# A nanobody interface with a TfoX/Sxy family protein

The target is a TfoX/Sxy family protein from Phyllobacteriaceae: MAITKEFAAYLEDLFSVLPGSHARRMFGGVGVFRQGLMYALALEDGKICLKADTETHADFQAEGCKPWIYERDGKKMDMGYWEIPERLMDDADELRQWAEKAFDVALRADARKSPKQRKFTG

The starting nanobody, numbered sequentially along its chain, is: QVQLQESGGGLVQTGGSLRLSCKASGRTSRIFAMAWSRQAPGKQREFVASIRSFSGNTYYSGSVKGRFTVSRDNAKETVYLQMNDLKPEDSAVYYCAARSGTSDDIGLELYRYWGRGTQVTVSS

Predicted structure:
């Protein structure tokens, strides 16, 4: 699927449930950023994913959701993003709760970087 | 809060053509896909065709492939179903549907918004 301005606008509207979110088109998809940190993305096939870690994996697993695994040159890479259940697209309050947890994951990951590599602007 | 309104149904002879329209209103920026389904008396509702909002990809049931064409006019927020070479078994109420979710599945259970339907009757 081509990444269009319309698809990026769809994603930005969807994640407006978490104020301050902005969508940016990227190679291979659309990234959703808040305060300098990416916490959500959409792939070219339309799959929507949230940043996850060991503290949040259980939420995704309970819904039967799968991690996004990127493959290049025969190597599989876990990108730290998991597909979300489709029902969230129709439940703004619950989507906000999931988005807040994903942003917290992004904050934890950023805090582990050296001070010069940190991206959080809040 | 998407509202859908079908039009263009009617009576047509076998071999004829009809064009159905579905106008979407409300929060249409949240529509990821629109579909046509149909239901004949005594039968289960069945998938006919769908179109994805952003890719333009289309999907058809086997019974209509090659005869029906789904298309979209973004400026008018309208989806069309061009039905050619109509047969008596195409007689049904045709429903427009819309969904916000982005999974690859084409099942009608994923569609949350539905129109009231428009009758198509194909005479022998």

All structures and effects on binding described here come from computation, and none is measured.

## Contacts around target Y10

Trial 1 changes the binder's R to S at position 30 and S to D at position 100. R30 rests against target D13 and L14 and hydrogen-bonds to the M89 backbone, while the backbone of binder S100 bonds to target Y10. Predicted affinity falls, and no reliable pose emerges. Removing a positive charge and adding a negative one probably suits this acidic surface poorly. The starting design remains the current lead.

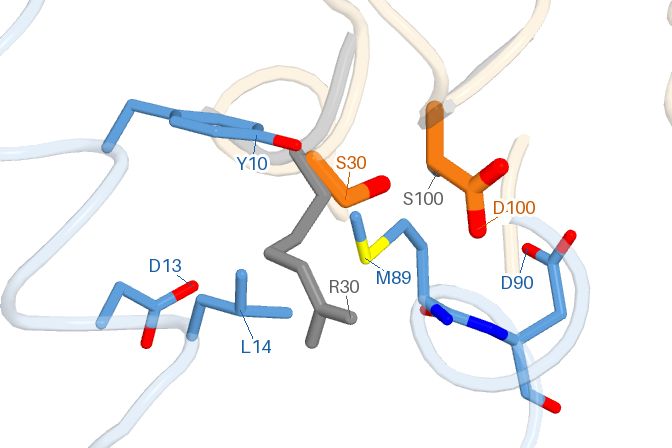
Binder S30 and D100 overlaid on the earlier pose near target Y10, D13 and M89, with old side chains gray, new ones orange and target residues blue. Here and below, any dashes link polar atoms that lie close in one sampled model; some don't hold up in repeat predictions, and the text doesn't count them.

Trial 2 changes G to N at position 101 and T to I at position 102. Binder G101 grazes target E86 and M89; T102 lies against target Y10 and G46 and hydrogen-bonds to the G46 backbone. Computed binding goes down sharply, leaving the pose uncertain. Isoleucine lacks threonine's hydroxyl, a possible cause, though either substitution could be responsible.

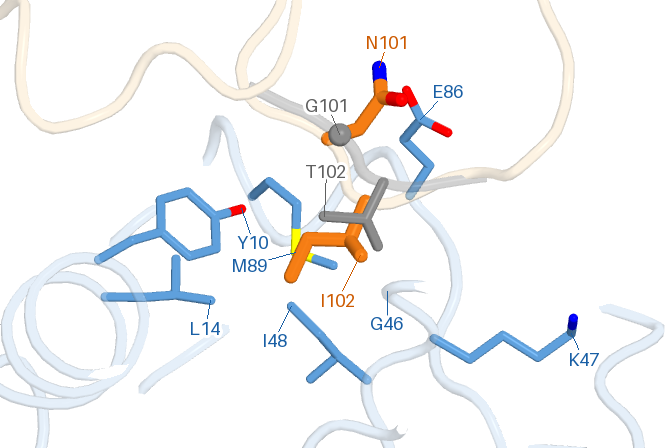
Binder N101 and I102 overlaid near target Y10, G46 and E86.

Trial 3 pairs F to V at position 54 with G to R at position 101. Binder F54 sits against target E6, F7 and Y10, whereas G101 makes only glancing contact. The variant scores far below the current lead and cannot be placed reliably. Valine may be too small to replace the ring, but arginine's effect cannot be separated out.

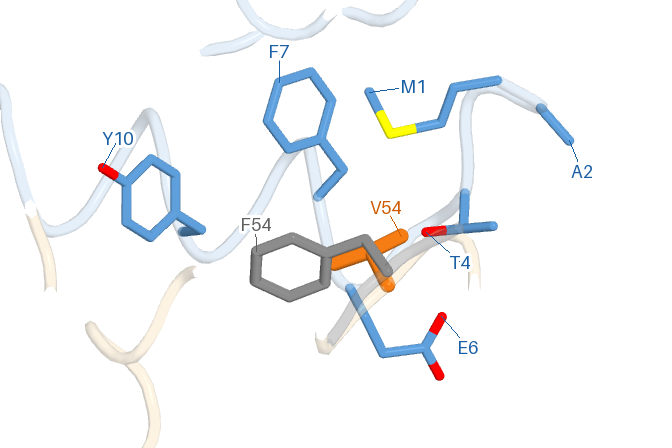
Binder V54 overlaid near target E6, F7 and Y10.

## The target's acidic residues D13, E86 and D90

Trial 4 changes S to R at position 29 and S to K at position 103. Binder S29 hydrogen-bonds to target D13, and S103 bonds to target E86 through both backbone and side chain. Predicted affinity rises, and both substitutions enter the current lead. R29 now leans on D13, while K103 keeps the backbone bond to E86. Neither forms a salt bridge here, so the gain may reflect general attraction to an acidic surface.

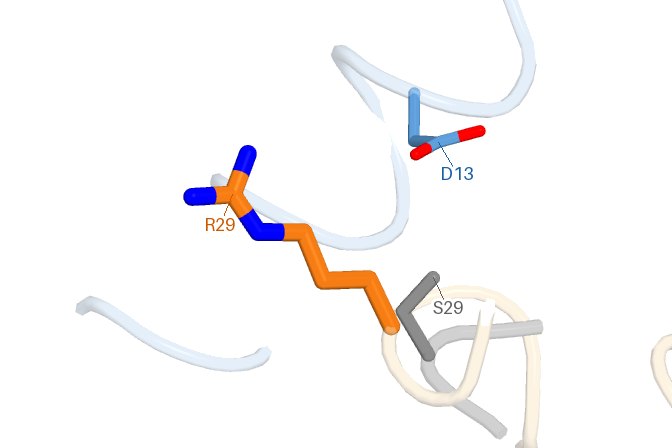
S to R at binder position 29, beside target D13.

Trial 5 changes R to G at position 99, where the arginine forms a salt bridge with target E86. This is predicted to weaken binding greatly, and no dependable pose remains. The lost charge may matter, and glycine may also loosen the binder's CDR3 loop.

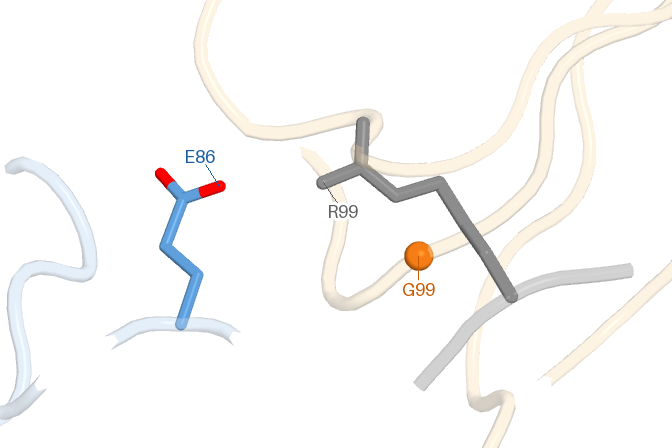
R to G at binder position 99, beside target E86.

Trial 6 combines K to L at position 103 with R to H at position 112. The backbone of binder K103 bonds to target E86; R112 lies against target D90 and bonds to its backbone. Computed binding goes down steeply, with the new contacts unresolved. Giving up two positive charges near carboxylates is a plausible cause.

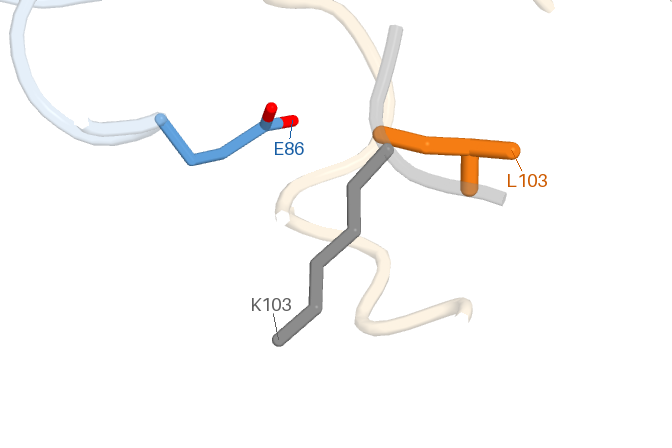
Binder L103 overlaid near target E86.

Trial 7 changes only R to S at position 112, replacing the arginine that meets target D90. Predicted affinity is essentially unchanged, so the current lead keeps R112. The serine also hydrogen-bonds to D90, suggesting that a small polar side chain suffices here.

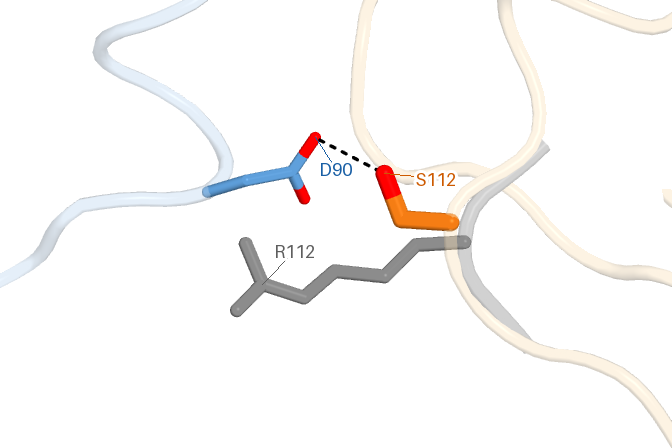
R to S at binder position 112, beside target D90.

Trial 8 joins F to Y at position 32 with R to S at position 112. Binder F32 only brushes target F7, and R112 contacts target D90. The pair scores above the current lead and is carried forward. Binder Y32 settles against target Y10 and S112 bonds to D90, although binder R29 loses its contact with target D13. Since S112 alone is neutral, the tyrosine probably supplies the gain, perhaps through aromatic packing.

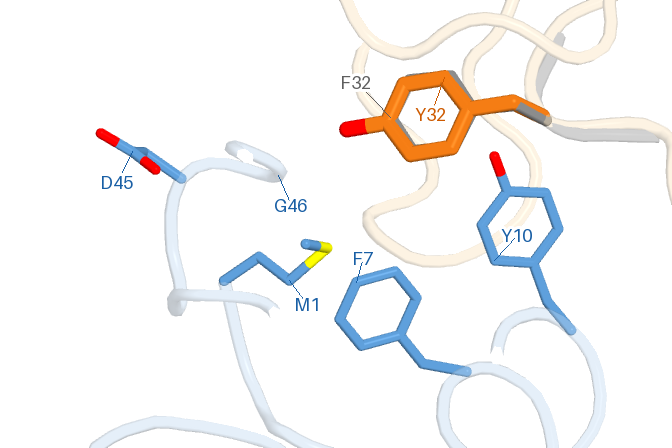
F to Y at binder position 32, among target F7, Y10, D45 and G46.

Trial 9 changes G to K at position 101, where glycine skims target E86 and M89. The substitution is predicted to strengthen binding and joins the current lead. K101 lies along E86 and forms a salt bridge with target D90, likely because its long, charged side chain can span both. Binder S100 gains contact with M89, while binder R99 loses its bridge to E86, so that particular bridge appears dispensable.

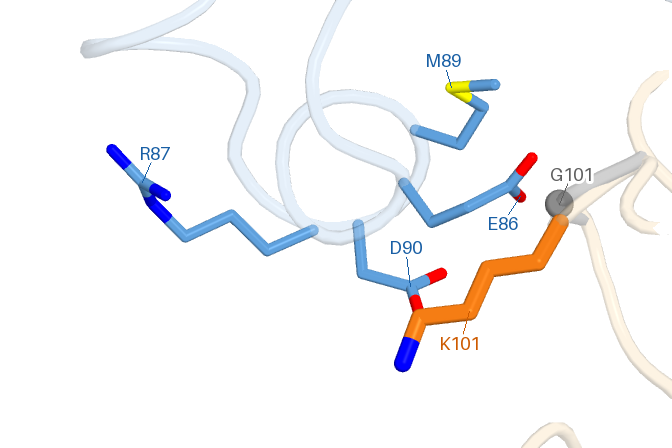
G to K at binder position 101, among target E86, M89 and D90.

## The target helix carrying F7, Y10 and D13

Trial 10 changes R to F at position 30 and K to R at position 103. Binder R30 now holds target D13 by a salt bridge and a bond to its backbone, and also touches L14; K103 contacts target E86. Predicted affinity falls sharply. F30 lies against target Y10, D13 and L14, R103 forms a salt bridge with E86, and further contacts appear elsewhere. However, binder R27 loses its bonds to target D13 and S16, and binder S55 leaves target M1. The new contacts apparently cannot repay the loss of two salt bridges to D13.

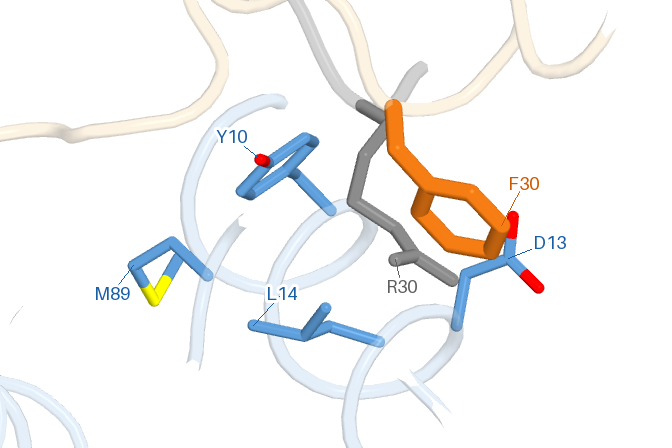
R to F at binder position 30, among target Y10, D13 and L14.

Trial 11 changes F to A at position 54, whose ring covers target E6, F7 and Y10. The variant scores far below the current lead and has no trustworthy pose. This single substitution isolates the ring's importance: a methyl group probably cannot bury the same surface.

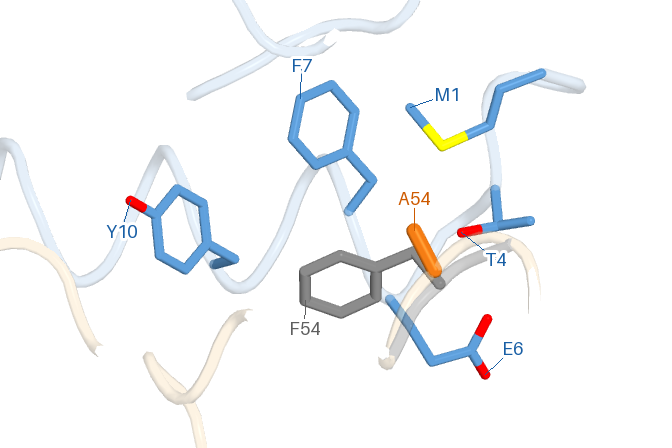
Binder A54 overlaid near target E6, F7 and Y10.

Trial 12 changes S to Y at position 100 and Y to R at position 113. Binder S100 touches target M89 and bonds through its backbone to Y10; Y113 scarcely reaches target D90. Computed binding goes down greatly, and placement is uncertain. Tyrosine may crowd the space that serine fills, though the arginine could contribute too.

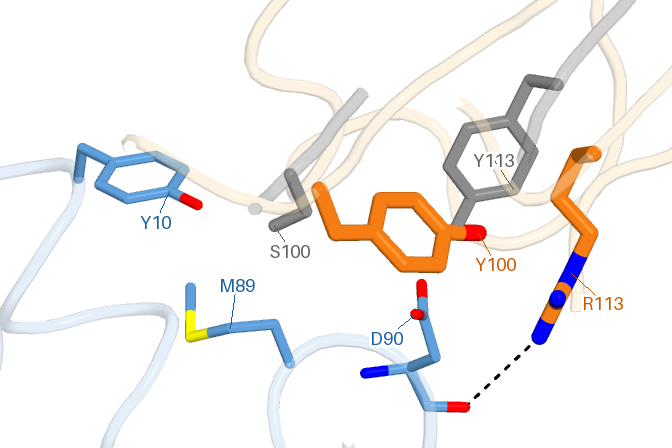
Binder substitutions Y100 and R113, with target Y10, M89 and D90.

Trial 13 changes F to N at position 54, again facing target E6, F7 and Y10. Predicted affinity falls steeply, with no clear binding mode. Polar asparagine, like alanine, seems unable to replace a broad hydrophobic face.

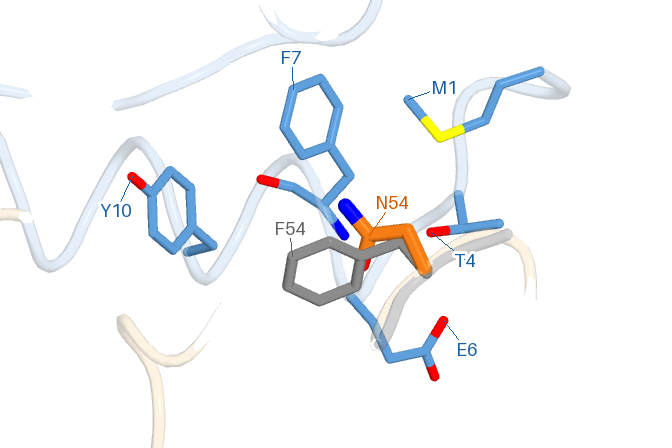
Binder N54 overlaid near target E6, F7 and Y10.

## The binder's loops across the site

Trial 14 changes R to G at position 27 and R to L at position 29. In the current lead, both arginines form salt bridges with target D13, and R27 also hydrogen-bonds to target S16. The pair is predicted to weaken binding severely and yields no reliable pose. Neither replacement can pair with a carboxylate, which likely undermines CDR1's hold.

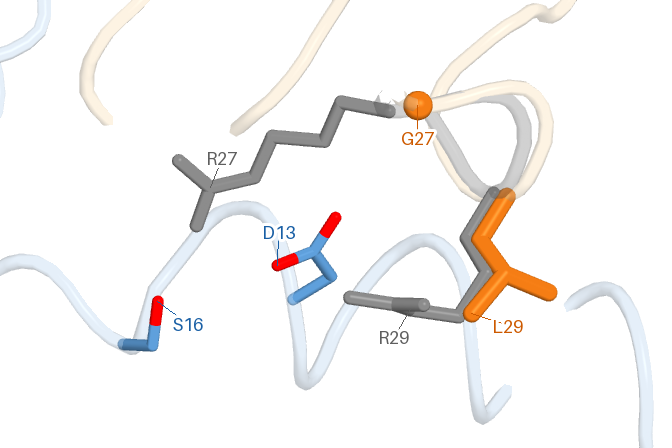
Binder G27 and L29 overlaid near target D13 and S16.

Trial 15 combines F to A at position 54 with T to R at position 102. Binder F54 covers target E6, F7 and Y10, while T102 contacts target Y10, G46 and E86. Computed binding goes far down, and the pose is unresolved. A54 causes a large drop by itself, so this says little about R102.

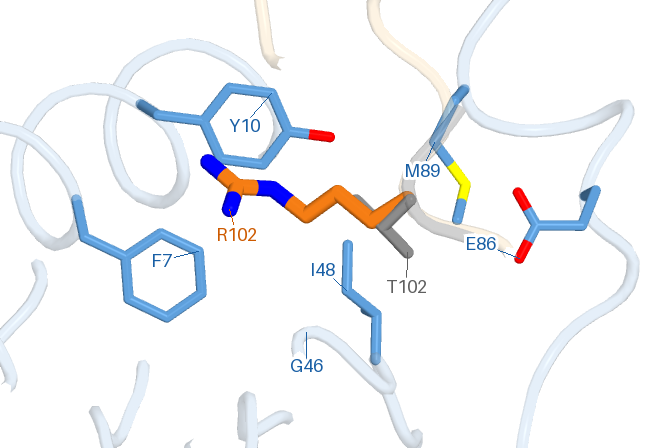
Binder R102 overlaid near target Y10, G46 and E86.

Trial 16 changes R to K at position 27 and K to Y at position 101. Binder R27 engages target D13 and S16; K101 touches target E86 and bridges to D90. The variant scores far below the current lead, without a dependable pose. Tyrosine cannot form that salt bridge, and lysine may not reproduce arginine's hydrogen bonds, so either could explain the drop.

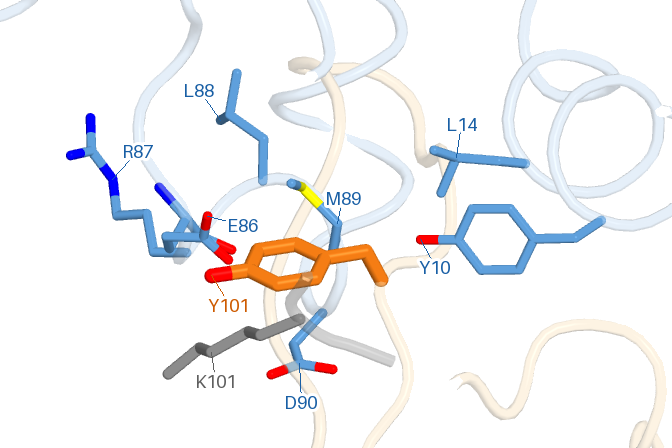
Binder Y101 overlaid near target E86, M89 and D90.

Trial 17 changes Y to D at position 32 and S to K at position 100. Binder Y32 now only skirts target F7, Y10, D45 and G46, while S100 meets target Y10 and M89. Predicted affinity falls greatly, and the new contacts cannot be assigned. Aspartate may be repelled by D45, or lysine may be too bulky for serine's place.

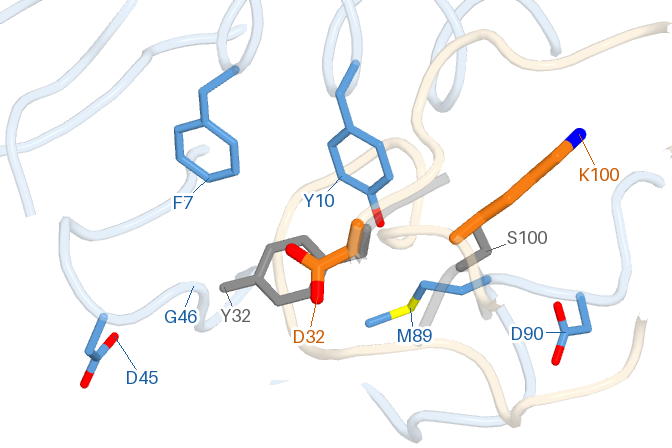
Binder D32 and K100 overlaid near target Y10, D45 and M89.

## The interface as a whole

The best design comes from trial 9 and scores far above the start. It carries the new residues R29, Y32, K101, K103 and S112: QVQLQESGGGLVQTGGSLRLSCKASGRTRRIYAMAWSRQAPGKQREFVASIRSFSGNTYYSGSVKGRFTVSRDNAKETVYLQMNDLKPEDSAVYYCAARSKTKDDIGLELYSYWGRGTQVTVSS

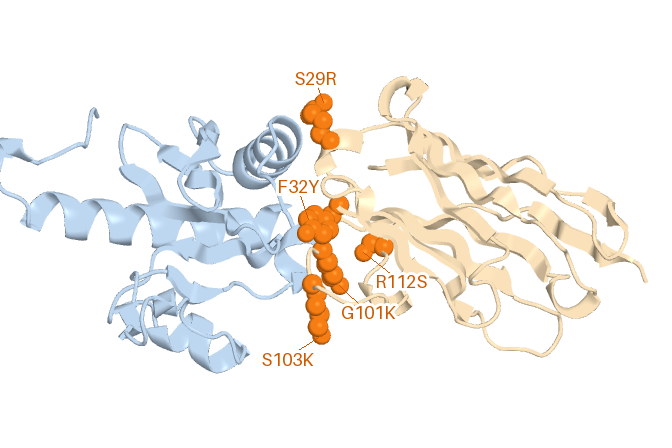
The final complex, with the target pale blue, the binder pale orange and side chains that differ from the start as orange spheres.

The predictions favor a binder that packs around target Y10 and brings positive charge to the nearby carboxylates. Binder arginines 27, 29 and 30 gather at target D13, lysines 101 and 103 lie against target E86, and K101 also reaches target D90. R99 is worth keeping, although the final contacts do not explain why, and serine is enough at position 112.

For packing, the clearest preference is phenylalanine at binder position 54, with tyrosine favored at 32. Small, polar S100 and T102 hold hydrogen bonds to the target, though they are only replaced alongside other substitutions. The predictions argue against shrinking F54 or stripping charge from CDR1 and, more tentatively, against bulky residues at position 100 or new acidic residues facing this site.